Substitutions in a nanobody designed against a bacterial HTH asnC-type domain-containing protein

Target sequence: MKFPALDLIDRCLLDLLQADARQSLDRLAEAVSLSAPAVQRRIKRLRESGVIVRDAVEIQPAAVGLPMTFIVTVELEHERADQVDKFRRKVANEALVQQCYYVTGDSDFVIIALAQSMDDFEAMTRRLFFDDANIRRFRTAVVMGKPLRSLAVPANYVADPPQRGSAAGS

Starting nanobody (VHH) sequence: QVQLVESGGGLVQSGDSLRLSCTASGRSLSDLAVGWYRQAPGKRRELVADIRRTGRIQYADSVKGRFTISRDNTKDTVYLQMNSLKPEDTAVYYCNAYIVEELRAYWGKGTQVTVSS

Backbone model:
Amino acid sequence: MKFPALDLIDRCLLDLLQADARQSLDRLAEAVSLSAPAVQRRIKRLRESGVIVRDAVEIQPAAVGLPMTFIVTVELEHERADQVDKFRRKVANEALVQQCYYVTGDSDFVIIALAQSMDDFEAMTRRLFFDDANIRRFRTAVVMGKPLRSLAVPANYVADPPQRGSAAGS
Amino acid sequence: QVQLVESGGGLVQSGDSLRLSCTASGRSLSDLAVGWYRQAPGKRRELVADIRRTGRIQYADSVKGRFTISRDNTKDTVYLQMNSLKPEDTAVYYCNAYIVEELRAYWGKGTQVTVSS
Repeated sequence: MKFPALDLIDRCLLDLLQADARQSLDRLAEAVSLSAPAVQRRIKRLRESGVIVRDAVEIQPAAVGLPMTFIVTVELEHERADQVDKFRRKVANEALVQQCYYVTGDSDFVIIALAQSMDDFEAMTRRLFFDDANIRRFRTAVVMGKPLRSLAVPANYVADPPQRGSAAGS
Repeated sequence: QVQLVESGGGLVQSGDSLRLSCTASGRSLSDLAVGWYRQAPGKRRELVADIRRTGRIQYADSVKGRFTISRDNTKDTVYLQMNSLKPEDTAVYYCNAYIVEELRAYWGKGTQVTVSS
């Protein structure tokens, strides 16, 4: 997927909206010193182009009876494309799974899951992993304490790309 | 409070060159993303070029190959070198900086560039 080029104003608006999406159009316009219609046009373009994926709310899991968070690493026996896709679809159907990443390294997937209790989590692992011959191993860690949890993307942070032929990488 | 000041605009003929300068009061530009925008009468303000703190640069398609943005940290100045100017480059040129820790963008008052045929 190819996204439009973003200028400095677009990036500023993305940072502002991630900090407080309920800000009025007038406050956003003041922050970037543009008219409200100019800001509105930019935000509309950012949504239509897919740079802004969607508007959503963040909920405290404990407030809805899901106080526990688990990190699960999964090793598959075989990693053919169809097997990876099958696993991803199974995980996508599990309501307690918040995030699932296909990764490099010693494990194939890293999963973030919510649960009501240890027993609730164990039942989830049986649904996902029990009787799946392609699961070599999974390991769990219980999240302790209050996690730093954010999906925010720093819209104005970019390291220089590697330069071909310069040899001196930074 | 940051104030940006543009300079170097003027009246020139088609094919001429100009160099615009942007400086700041109250803050160094060396650790900021800085951009040049332009606005012709009756048109929307549009990006011309920007340079990030990391040195990454982008240009509008209409100026690629003719304009060059650069940063001189010894003078704390961002430049826009404009070569092979055309009448359609006529506009007010604005410097812009985004200060991440404030979540605010600042603009200069602009400098007029007029290119006659």

The site comprised a helical stretch of the target from L8 to L16, the preceding loop, the region from A31 to L34, R41, and a loop around N156 and V158. Nanobody framework residues Y37 and L47 lay against target D7, while A33 and D50 met target L8. In CDR3, Y98 hydrogen-bonded to target D15 and L103 rested on target L16.

All structures and outcomes described here came from computational prediction, and none was measured. Residues are numbered sequentially along each chain, without an antibody numbering scheme. Each substitution was made in the nanobody and compared with the reference, meaning the best design up to that point.

Trial 1. D50F, in CDR2, had a strongly negative predicted effect. The aspartate had rested against target L8, whereas the phenylalanine variant could not be placed reliably on the target. A ring might seem a good partner for leucine, but there may have been too little room for one.

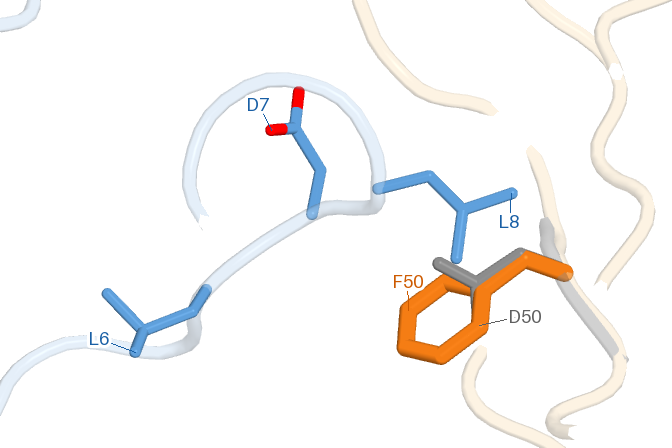
D50F overlaid on the reference pose, with the old side chain in gray, the new one in orange and target L6, D7 and L8 in blue. Dashes in these pictures mark polar contacts in a single prediction; the text follows the consensus of the predictions, so the two can differ.

Trial 2. For Y98R, in CDR3, the predicted effect was large and negative. The tyrosine had packed against target C12, D15 and N156 and hydrogen-bonded to D15. With arginine, the arrangement of the complex became uncertain. Its charge could in principle pair with D15, but it probably replaced the flat ring poorly and may have been repelled by target R11.

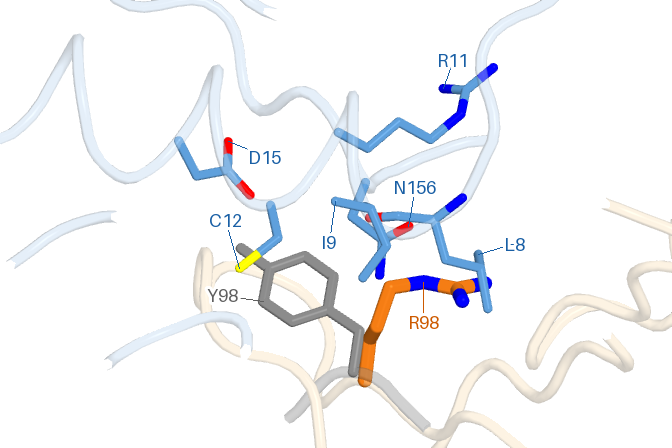
Y98R overlaid on the reference pose, near target R11, C12, D15 and N156.

Trial 3. The predicted effect of A33V, in CDR1, was negative. The alanine had contacted target L8, and no dependable pose emerged with valine. Both side chains are nonpolar, so the added bulk was the likelier difficulty.

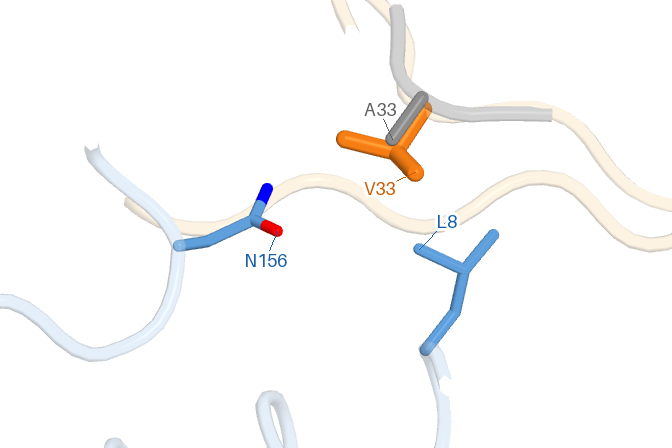
A33V superposed on the reference pose beside target L8 and N156.

Trial 4. N96Y, at the base of CDR3, gave a negative predicted effect. The asparagine had only grazed target L8 and I9. Tyrosine could have extended that contact, but the variant's position on the target was uncertain, perhaps because the gap was too narrow for a ring.

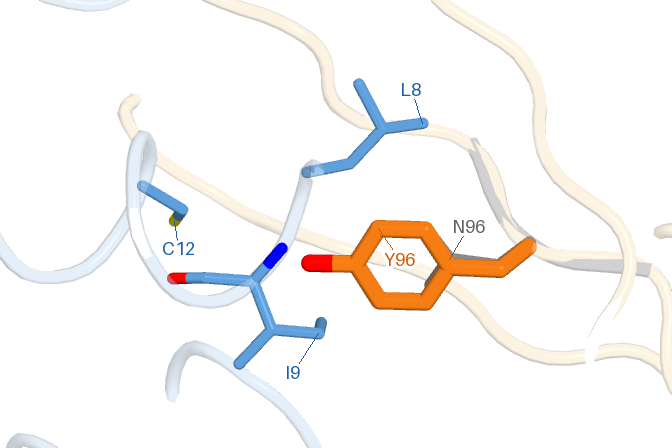
N96Y superposed on the reference pose, with target L8, I9 and C12.

Trial 5. With A105Q, in CDR3, the predicted effect was strongly negative. The alanine had lain against target V32, with a main-chain hydrogen bond to the backbone of target A31. The variant yielded no trustworthy complex. A polar amide was plausibly ill-suited to these largely nonpolar surroundings.

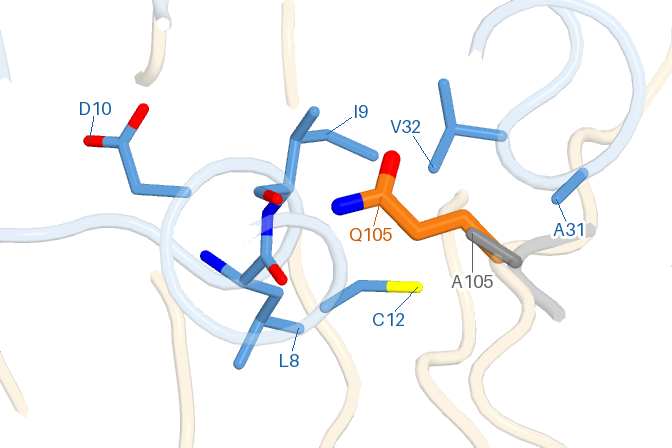
A105Q laid onto the reference pose among target L8, I9, C12, A31 and V32.

Trial 6. A105F had a large negative predicted effect. The alanine's contacts with target A31 and V32 gave way to a poorly defined interface. Hydrophobicity alone therefore seemed insufficient here, and the rigid ring may have been too large.

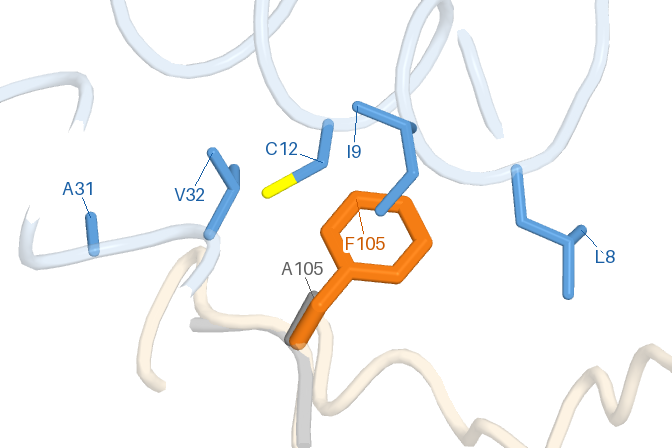
A105F laid onto the reference pose among target L8, I9, C12, A31 and V32.

Trial 7. R104T, in CDR3, was strongly negative in its predicted effect. The arginine had made only glancing contact with target C12, E30 and A31, yet the threonine variant had no reliable placement. Such light contacts did not explain the size of the loss. The starting design remained the reference.

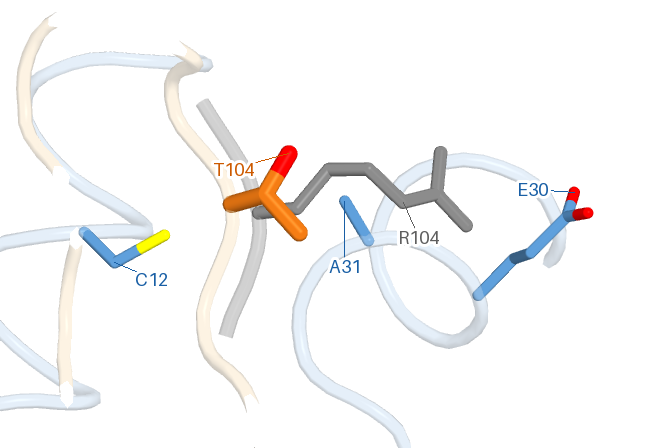
R104T with target C12, E30 and A31.

Trial 8. For R52N, in CDR2, the predicted effect was positive. The arginine had packed against target V158 but also held a positive charge near target R11. The asparagine made no consistent target contact, while nanobody W107 gained a hydrogen bond to the backbone of target S33. Relief of charge repulsion probably outweighed the lost packing. R52N was carried forward.

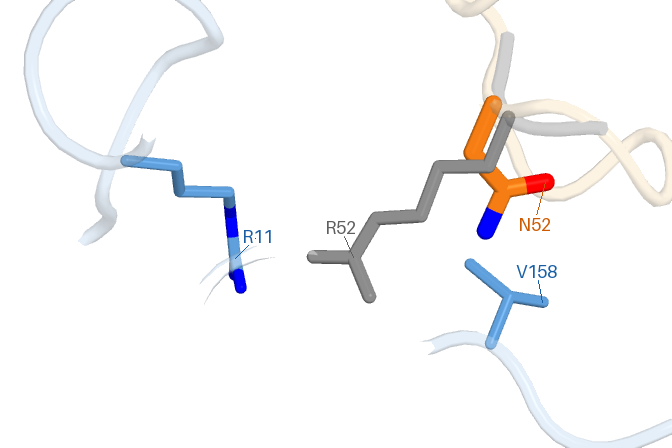
R52N with target R11 and V158.

Trial 9. V100T, in CDR3, had a positive predicted effect. Valine had simply leaned on target N156, whereas threonine, similar in shape but bearing a hydroxyl, hydrogen-bonded to it. Elsewhere, nanobody R53 gained a hydrogen bond to the backbone of target V158, and Y98 recovered packing against target D15. The contact of D50 with target L8 and the bond from W107 to target S33 were lost. Giving N156 a polar partner was the most direct explanation, although these other shifts may have contributed. The reference now carried R52N and V100T.

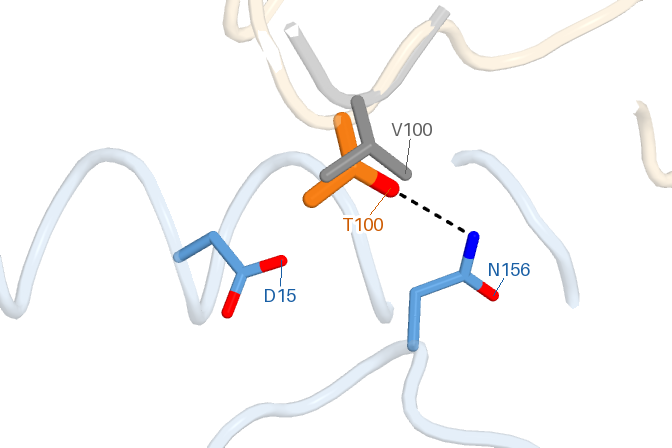
V100T with target D15 and N156.

Trial 10. The predicted effect of T54N, in CDR2, was roughly neutral. Threonine had touched target V158 and P161, and asparagine retained only V158, suggesting that the proline contact mattered little. The substitution was not kept.

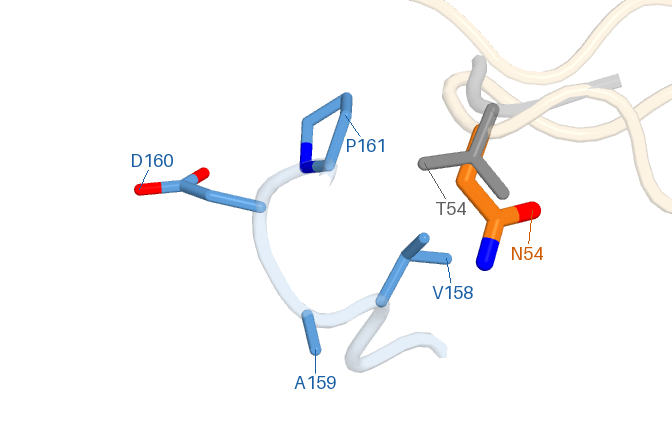
T54N with target V158, A159, D160 and P161.

Trial 11. A33D produced a strongly negative predicted effect. Where alanine had sat against target L8, aspartate left the complex without a dependable pose. Burying a charge beside leucine is generally costly, which may explain why the loss was large here when it had been more moderate with valine.

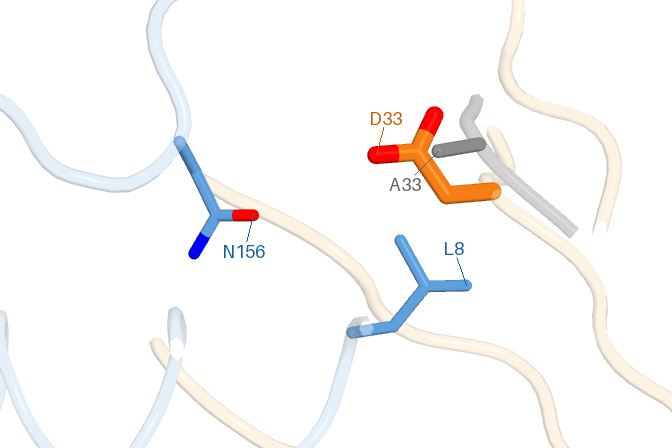
A33D with target L8 and N156.

Trial 12. With R104I, the predicted effect was large and negative. In this reference the arginine formed a salt bridge with target E30, and the isoleucine variant could not be positioned with confidence. Neither isoleucine nor threonine can supply that charge, and both branch near the backbone, so lost attraction or an altered loop shape could account for both results.

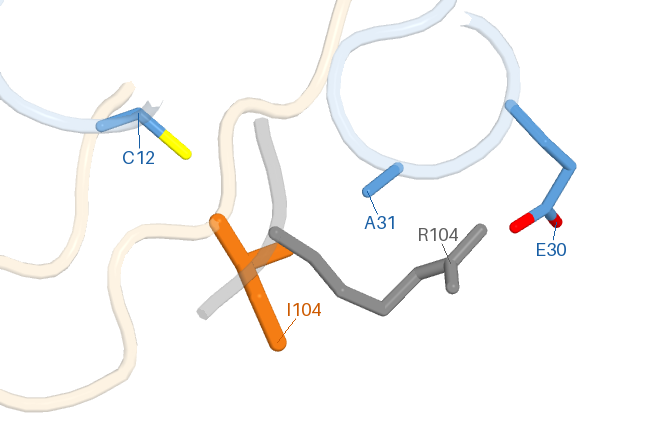
R104I overlaid on the reference pose, with target C12, E30 and A31.

Trial 13. A105I gave a positive predicted effect. Isoleucine preserved the alanine's backbone hydrogen bond with target A31 and its packing against V32, and also reached target L8 and C12. Nanobody Y37 gained contact with target I9. A branched aliphatic side chain appeared to fill this nonpolar space better than polar glutamine or bulky phenylalanine, although those were tested in the starting design. A105I joined R52N and V100T in the reference.

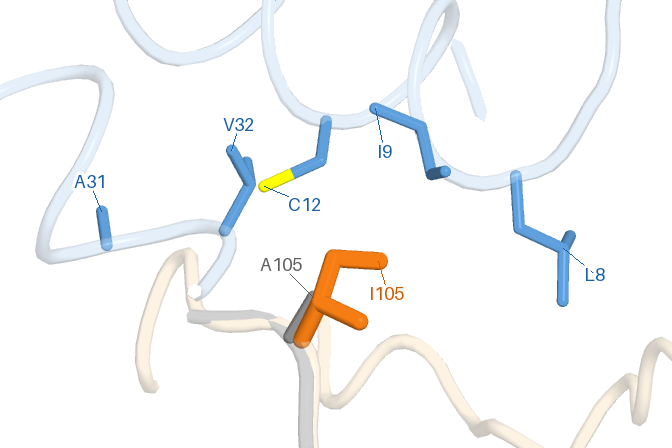
A105I with target L8, I9, C12, A31 and V32.

Trial 14. The predicted effect of V34G, in CDR1, was strongly negative. Both valine and glycine merely brushed target L8, so direct contact did not explain it. Nanobody R53 lost its hydrogen bond to the backbone of target V158 and its salt bridge with target D160, although D50 regained contact with target L8. Valine may have supported the nanobody's own fold and thereby held CDR2 in place. V34 was retained.

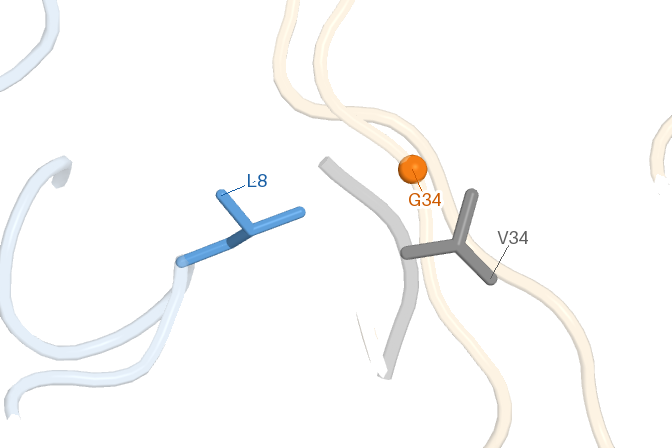
V34G with target L8.

Trial 15. Y98M had a negative predicted effect. Tyrosine had packed against target R11, C12, D15 and N156, and methionine kept only C12 and N156. The hydrogen bond to D15 disappeared, as did that between nanobody T100 and target N156, while W107 gained packing against target S33. Together with Y98R, this suggested that the position needed tyrosine's combination of ring and hydroxyl. The reference was unchanged.

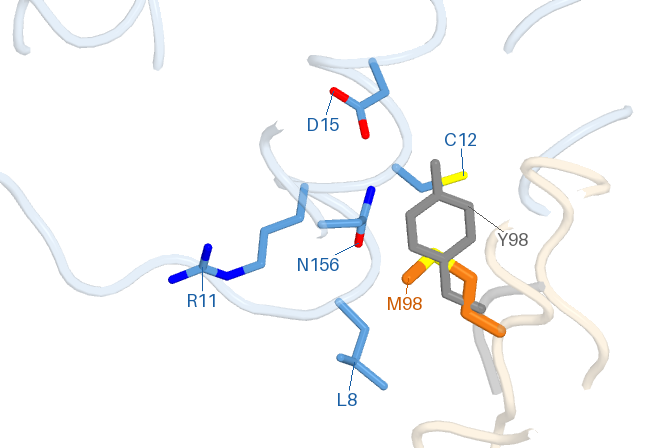
Y98M with target L8, R11, C12, D15 and N156.

The best design overall combined R52N, V100T and A105I. It was predicted to be far better than the starting nanobody, and its interface was modelled with confidence.

Final sequence: QVQLVESGGGLVQSGDSLRLSCTASGRSLSDLAVGWYRQAPGKRRELVADINRTGRIQYADSVKGRFTISRDNTKDTVYLQMNSLKPEDTAVYYCNAYITEELRIYWGKGTQVTVSS

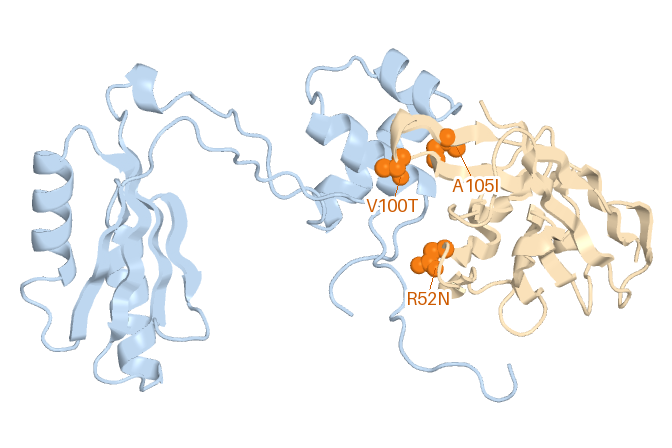
The whole final complex, with the target in pale blue, the nanobody in pale orange and side chains that differ from the start as orange spheres.

The predictions favored a binder whose CDR3 matched the target closely in shape and polarity. This meant tyrosine at 98 to span target R11, C12, D15 and N156, threonine at 100 to hydrogen-bond with N156, arginine at 104 near E30, and isoleucine at 105 among L8, C12 and V32. In the other loops, they favored a small alanine at 33 against target L8, valine over glycine at 34, and neutral asparagine over arginine at 52, near target R11. Position 54 accepted either threonine or asparagine. Nanobody Y37, R53, Q58 and W107 supplied further hydrogen bonds in the final model, but were never varied.

The predictions disfavored aromatic rings at nanobody positions 50, 96 and 105, glutamine at 105, added bulk or charge at 33, and every tested replacement of Y98 or R104. Around target L8, the only enlargement they rewarded was isoleucine at 105, which added nonpolar packing while preserving the backbone hydrogen bond to target A31.